Reshaping a nanobody against a Fic family protein

The target is a Fic family protein, or possibly one domain of it: MIIPSEEEIIFINKKLGYNTINIGNIEFLTSKLRSMRLGEDEKRNIAKVAGNLWFSLVSLHPFSDGNKRTATEVVRYFLELNNYRLEMPSNGIIYISLKIANGDITLNNLIDIIHSKLVKVK

The starting binder is a nanobody, numbered sequentially along its chain: QVQLVESGGGLVQAEGSLRLSCLVSGDDFDFLLAGWYRQAPGKQREFVARITLGGRIDYADSVRGRFTISKDNSKKTLYLQMGSLQPEDTAVYYCRLAYLRDYWGQGTQVTVSS

Structure prediction before any mutation:
């Protein structure tokens, strides 16, 4: 499993036209993901990491602006690195990001939604 | 505006070698991903090799050990060194550069004769 680097996460945010406020939150997130205990189900493991990326980037606010948009682009990149894509329309992605920001979705529910929408690509 | 132009394709005998080049023209040579894909007649486009911003390199299993991706930032050029070529490697080869959107070249034909 390939995890996006801090440099790549910051690059995505900068190319979207935003600035980093707290690099320590990004470093904490990537460290946490690399130390996660994962099961034997690849698709479930991908969903767990994608969910943690999405949830944390929205909730930790490491950037001055564009945390929701940065989070979804980082998740898309992570999925591509691991030969997956999220089969979800853009309005659904925006809706989920708003749910995370408002505290209206749990991490576990997010992981389940992602898992149900993952498609293996090659 | 970014444009990608592949070159270096051609006809080669099995076990031969080719080097593909992808010249990137435009405002920037900044990328999240840069890579090579190929499409054989009647098949879907498939991943061959990629290099990430952080310097990670990945290969498809079918080409691992035979192909080498590289780049030269000063020349804004992506390379694919292809060795031990087999007839199954016959395809149109495309370079790709991704910032947040994908840029694709027009492709270069590689034909490996038995």
């Amino acid at each position: 499993m390939i995890i996006p680097s801090e440099e790549e996460i910051i690059f995505i945010n900068k190319k979207l036209g935003y600035n980093t406020i707290n690099i320590g939150n990004i470093e904490f997130l990537t460290s946490k993901l690399r130390s996660m205990r994962l099961g034997e189900d690849e698709k479930r493991n991908i969903a767990k990491v994608a969910g943690n990326l999405w949830f944390s980037l929205v909730s930790l606010h490491p950037f001055s602006d564009g945390n929701k948009r940065t989070a979804t682009e980082v998740v898309r990149y992570f999925l591509e690195l691991n030969n997956y894509r999220l089969e979800m329309p853009s309005n659904g992605i925006i809706y989920i990001s708003l749910k995370i920001a408002n505290g209206d979705i749990t991490l576990n529910n997010l992981i389940d939604i992602i898992h149900s929408k993952l498609v293996k690509v090659k | 505006q970014v444009q990608l132009v592949e070159s270096g394709g051609g006809l080669v005998q099995a076990e031969g070698s080719l080097r593909l080049s992808c010249l990137v023209s435009g405002d920037d040579f900044d990328f999240l991903l840069a890579g090579w894909y190929r499409q054989a007649p009647g098949k879907q486009r498939e991943f061959v090799a990629r290099i990430t911003l952080g310097g990670r390199i990945d290969y498809a299993d079918s080409v691992r050990g035979r192909f080498t991706i590289s780049k030269d930032n000063s020349k804004k050029t992506l390379y694919l060194q292809m060795g031990s070529l087999q007839p199954e490697d016959t395809a149109v080869y495309y370079c790709r550069l991704a910032y947040l959107r994908d840029y694709w070249g027009q492709g270069t034909q590689v034909t490996v004769s038995s």

Every structure and outcome here is a model's prediction, and none has been tested experimentally.

The first mutant is L32V/L33I/L100F. In the binder's CDR1, L32 lies against target E8, F11, I12 and Y77, and L33 against Y77 and E80, while L100 in CDR3 meets K15, L16 and E73. If the binder takes on these substitutions, its engagement with the target will likely be preserved, and the start remains the running best. I33 adds target L81, but V32 has no lasting contact and F100 only grazes E73. Binder F31 settles against target F11, I12 and K15, perhaps making up for those losses.

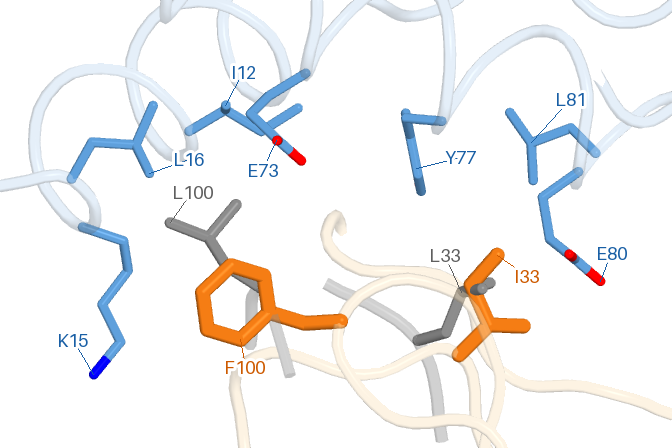
L33I and L100F with target I12, K15, L16, E73, Y77, E80 and L81; old side chains are gray, new ones orange and target residues blue. These views use one predicted model apiece and draw its polar contacts as dashes; the description keeps to bonds found in a majority of the models.

R56K changes a CDR2 arginine that rests on target I2. Following this substitution, predicted binding is essentially unaltered, so it is not adopted. The lysine still reaches I2, although binder L33 loses touch with target E80. Both side chains have a long hydrocarbon stem, which may be all that I2 needs.

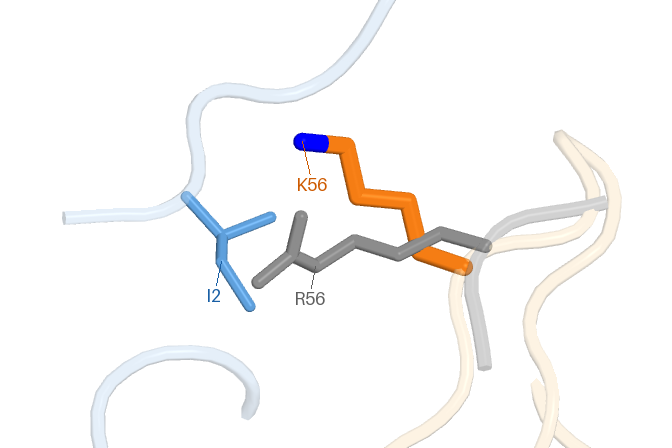
R56K with target I2.

R96D reverses the charge of a CDR3 residue that forms a salt bridge with target E80. Of the two, the running best and the R96D variant, the better predicted binder is the running best, by far. The mutant cannot be placed on the target with any confidence. The likely cause is that an attractive pair has become two acids that repel each other.

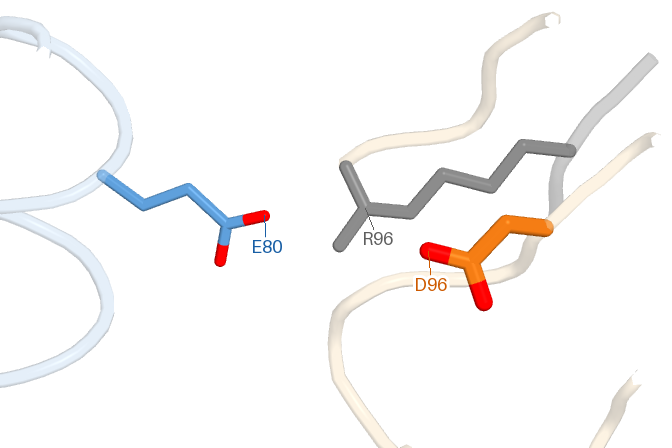
R96D with target E80.

A98Y enlarges a CDR3 alanine that has no consistent contact with the target. With A98Y, predicted binding improves, and this mutant becomes the running best. The new ring lies against target Y77, probably covering aromatic surface that a methyl group could not reach.

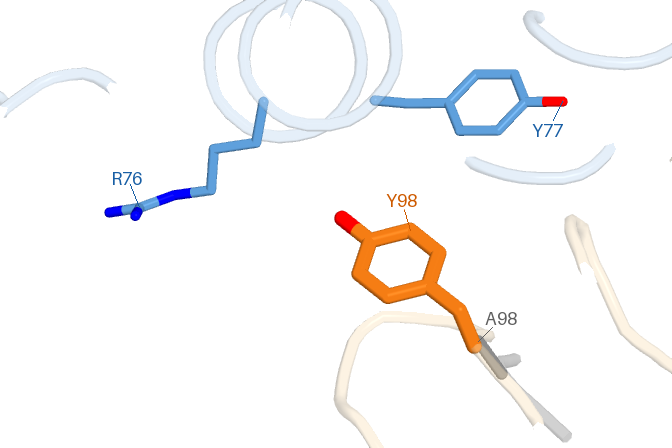
A98Y with target R76 and Y77.

Next comes L32M/L53Y/G54E. Binder L32 contacts target E8, F11, I12 and Y77, while in CDR2, L53 contacts E7, E8 and F11, and G54 skims E7 and E8. If the binder takes on this trio, its engagement will likely be severely impaired, so the running best stands. M32 loses E8 and Y53 keeps only F11. E54 hydrogen-bonds to target S5 but brings its negative charge close to E7 and E8. Repulsion and poorer packing are both plausible, and their effects cannot be separated.

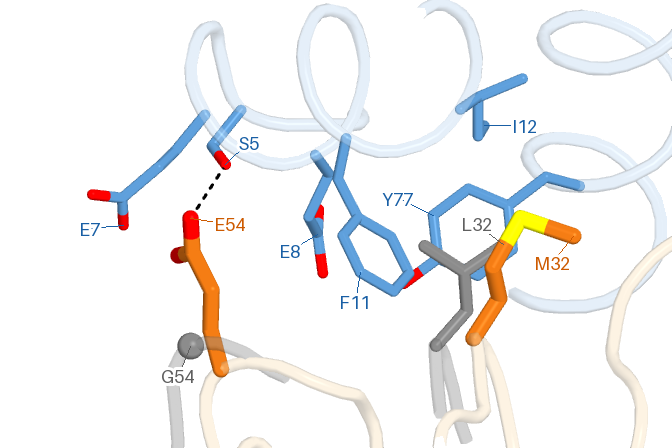
L32M and G54E with target S5, E7, E8, F11, I12 and Y77.

R50K alters a CDR2 arginine that leans on target L81 and hydrogen-bonds to its backbone. Following R50K, predicted binding is reduced, and the arginine stays. Lysine keeps the hydrogen bond but loses the packing, and binder L33 comes away from target Y77. Arginine's broad, flat tip seems to offer a fit that positive charge alone cannot.

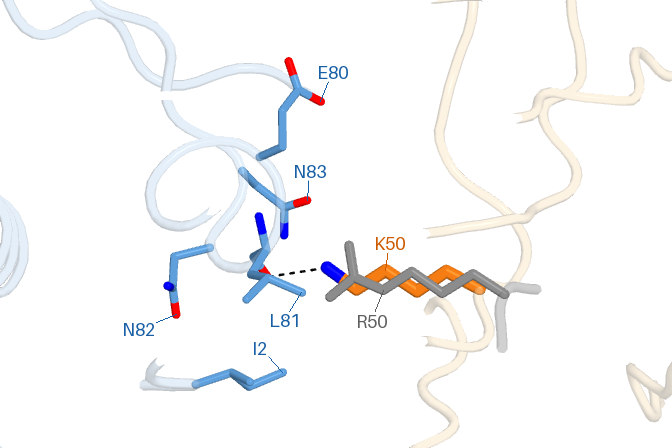
R50K with target I2, E80, L81, N82 and N83.

F31K replaces a CDR1 phenylalanine that only brushes target F11. Between this variant and the running best, the prediction strongly favors the running best. K31 finds no stable partner on the target. So small a change in contacts does not explain so large a drop, though the ring may help to shape CDR1.

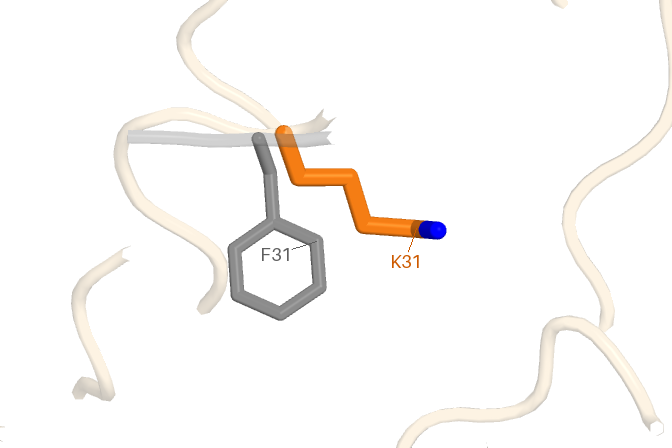
F31K, with no target residue close enough to be drawn.

Y99D puts an acid in place of a CDR3 tyrosine that sits against target F11 and K15. With Y99D, modelled binding strengthens, making this the running best, which now carries A98Y/Y99D. The aspartate stays against K15 and forms a salt bridge with it. That charge pairing apparently outweighs both the missing ring and the loss of contact between binder Y98 and target Y77.

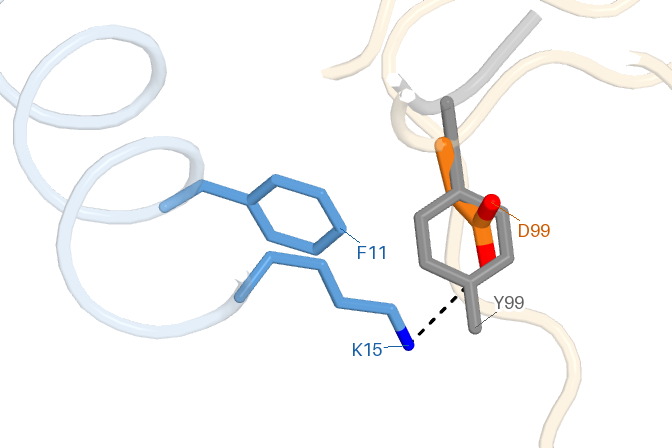
Y99D with target F11 and K15.

D58S removes a charge from a CDR2 position just within reach of target I2. If the binder takes on D58S, its engagement will likely stay much the same, and the running best is unchanged. Serine is equally distant from I2. Binder T52 and the G54 backbone gain hydrogen bonds to target E8, and R56 bonds to the backbone of target I3, yet these bring no clear benefit.

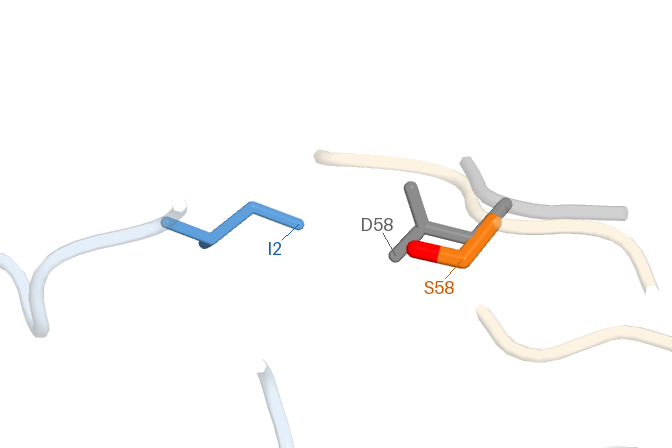
D58S with target I2.

R56K is now tried on the A98Y/Y99D background, where the arginine still lies on target I2. Following the swap, expected binding is again about the same, and it is not kept. Lysine maintains the contact, suggesting that either basic side chain suits this spot.

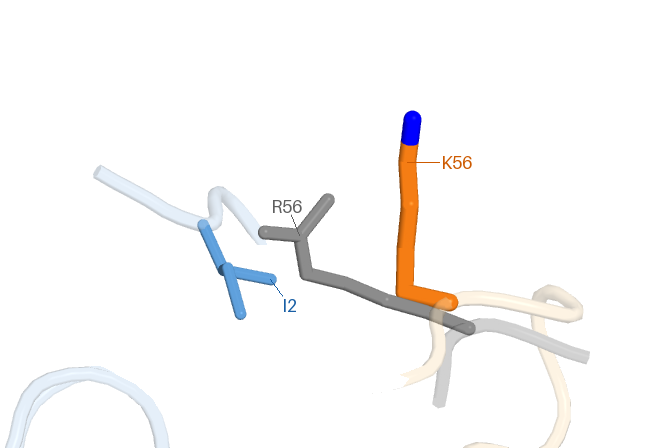
R56K in the A98Y/Y99D background, with target I2.

L100I moves the branch point of a CDR3 side chain that now nestles against target I12, K15 and L16. Of the variant and the running best, neither is clearly the better predicted binder, so leucine stays. Isoleucine keeps those contacts and adds E73, while binder Y98 returns to target Y77. This largely hydrophobic patch seems to accept either aliphatic shape.

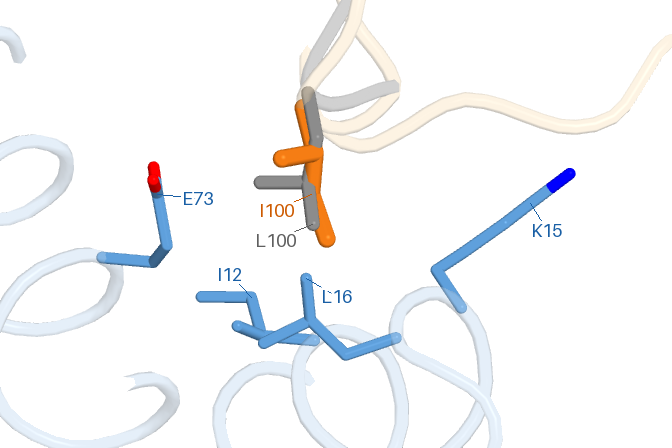
L100I with target I12, K15, L16 and E73.

F31D puts a negative charge at the CDR1 position that lightly touches target F11. With F31D, predicted binding weakens, and the mutant is set aside. D31 makes no lasting contact, and binder D30 slips off target F11. Since both charges fare poorly here, the hydrophobic ring itself probably matters, perhaps by supporting the loop.

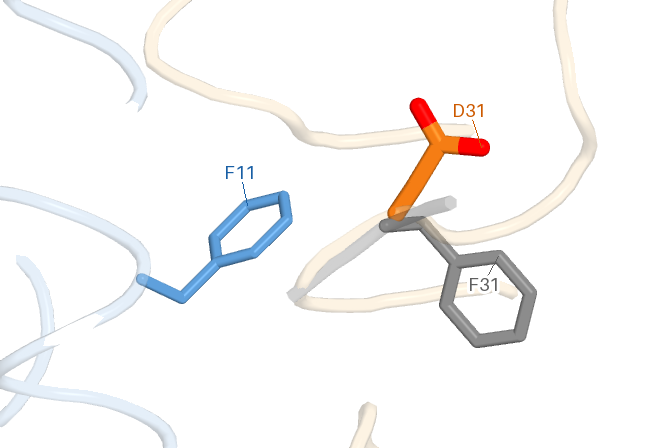
F31D with target F11.

G54S/R56K/D58S combines substitutions in CDR2, where G54 grazes target E8, R56 rests on I2, and D58 is at the edge of I2's reach. If the binder takes on this set, its engagement will likely be enhanced, and all three enter the running best. S54 hydrogen-bonds to E8 through both its side chain and its backbone, and binder T52 bonds to E8 too. K56 and S58 only skim I2. A small hydroxyl donor is a natural partner for glutamate, but G54S is never tested alone, so the gain belongs to the combination.

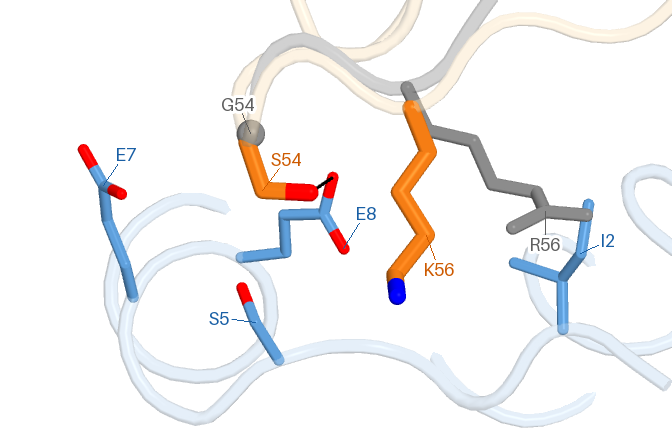
G54S and R56K with target I2, S5, E7 and E8.

T52N/L53H/S54N reworks the same loop, where T52 and S54 hydrogen-bond to target E8 and L53 covers E7, E8 and F11. Following these substitutions, predicted binding is reduced, and none is retained. N54 bonds to target S5 and E8, but N52 loses its hydrogen bond, H53 loses E7, and binder L32 parts from E8. The new residues may fit less snugly around the glutamate, though no single one can be blamed.

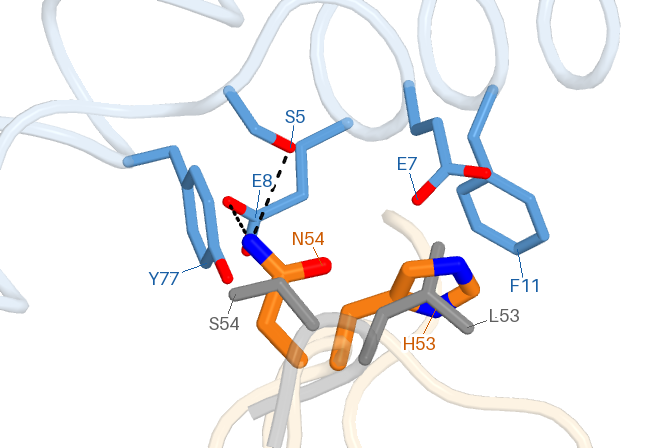
L53H and S54N with target S5, E7, E8, F11 and Y77.

L100Y brings a large, polar-tipped ring to the CDR3 site against target I12, K15 and L16. Of the two designs, the better predicted binder is the running best. Y100 trades I12 for E73. Binder D28 gains a salt bridge with target K15 and Y98 meets Y77, but T52 and the S54 side chain lose their hydrogen bonds to E8. Tyrosine may shift the whole binder at CDR2's expense. Bulk alone is an uncertain explanation, since phenylalanine was tolerated here alongside other substitutions.

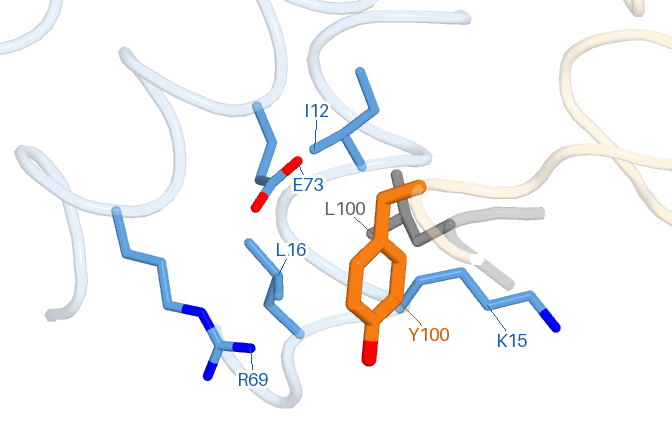
L100Y with target I12, K15, L16, R69 and E73.

S58Y enlarges the CDR2 serine that scarcely reaches target I2. With S58Y, modelled binding weakens, so serine stays. The ring does settle on I2, but binder S54 loses its hydrogen bonds to target E8. Making room for tyrosine probably moves the loop in a way that the smaller aspartate and serine do not.

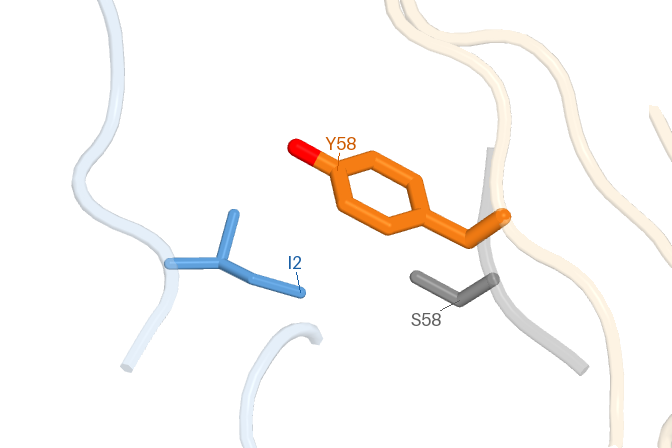
S58Y with target I2.

L32N swaps in a polar side chain of similar size where the CDR1 leucine contacts target E8, F11, I12 and Y77 and makes a backbone hydrogen bond to Y77. If the binder takes on L32N, its engagement will likely be greatly impaired, and the running best holds. Asparagine keeps the hydrogen bond and most neighbors, but both it and binder L100 lose target I12. New contacts from Y98 to target Y77 and from L100 to E73 do not compensate. Burying an amide among hydrophobic residues is probably costly, a penalty that the earlier valine would not have paid.

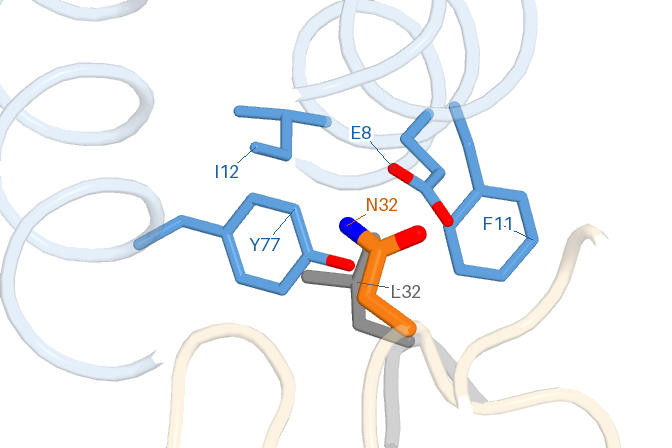
L32N with target E8, F11, I12 and Y77.

The best design overall carries G54S/R56K/D58S/A98Y/Y99D. It is predicted to bind far better than the start, with a confidently modelled interface: QVQLVESGGGLVQAEGSLRLSCLVSGDDFDFLLAGWYRQAPGKQREFVARITLSGKISYADSVRGRFTISKDNSKKTLYLQMGSLQPEDTAVYYCRLYDLRDYWGQGTQVTVSS

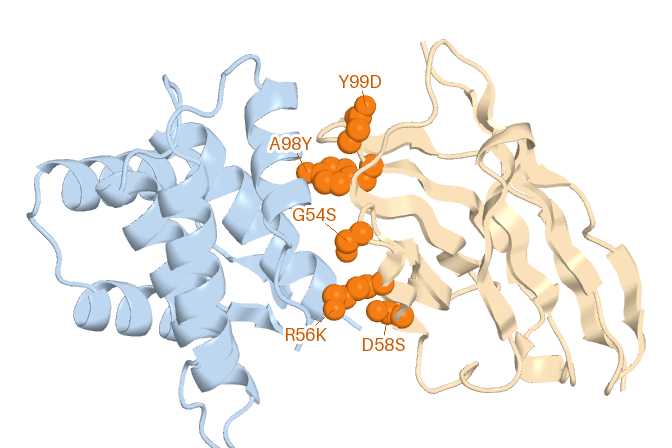
The final complex, with the target in pale blue, the binder in pale orange and the side chains that differ from the start as orange spheres.

The predictions favor a binder that covers the target's hydrophobic helical surface, around F11, I12, L16 and Y77, with nonpolar side chains. Leucines at binder positions 32, 33, 53 and 100 do this in the final design, and isoleucine serves equally well at 100. Phenylalanine is preferred to a charged residue at 31 despite its slight contact. Tyrosine at 98 helps when introduced, although its contact with Y77 does not persist.

Around that surface, the predictions favor matched polar partners: arginine at binder 96 for target E80, aspartate at 99 for K15, and arginine at 50 for L81 and its backbone. The framework's Y37 also hydrogen-bonds to E80. The small hydroxyl residues T52 and S54 pair with target E8 in the best design, while position 56 accepts arginine or lysine and 58 accepts aspartate or serine.

They disfavor an acid at binder 96, asparagine at 32, either charge at 31, lysine at 50, and tyrosine at 58 or 100, where added contacts come with lost hydrogen bonds to target E8. An acid at 54, beside target E7 and E8, is also suspect, though it was tried only in combination.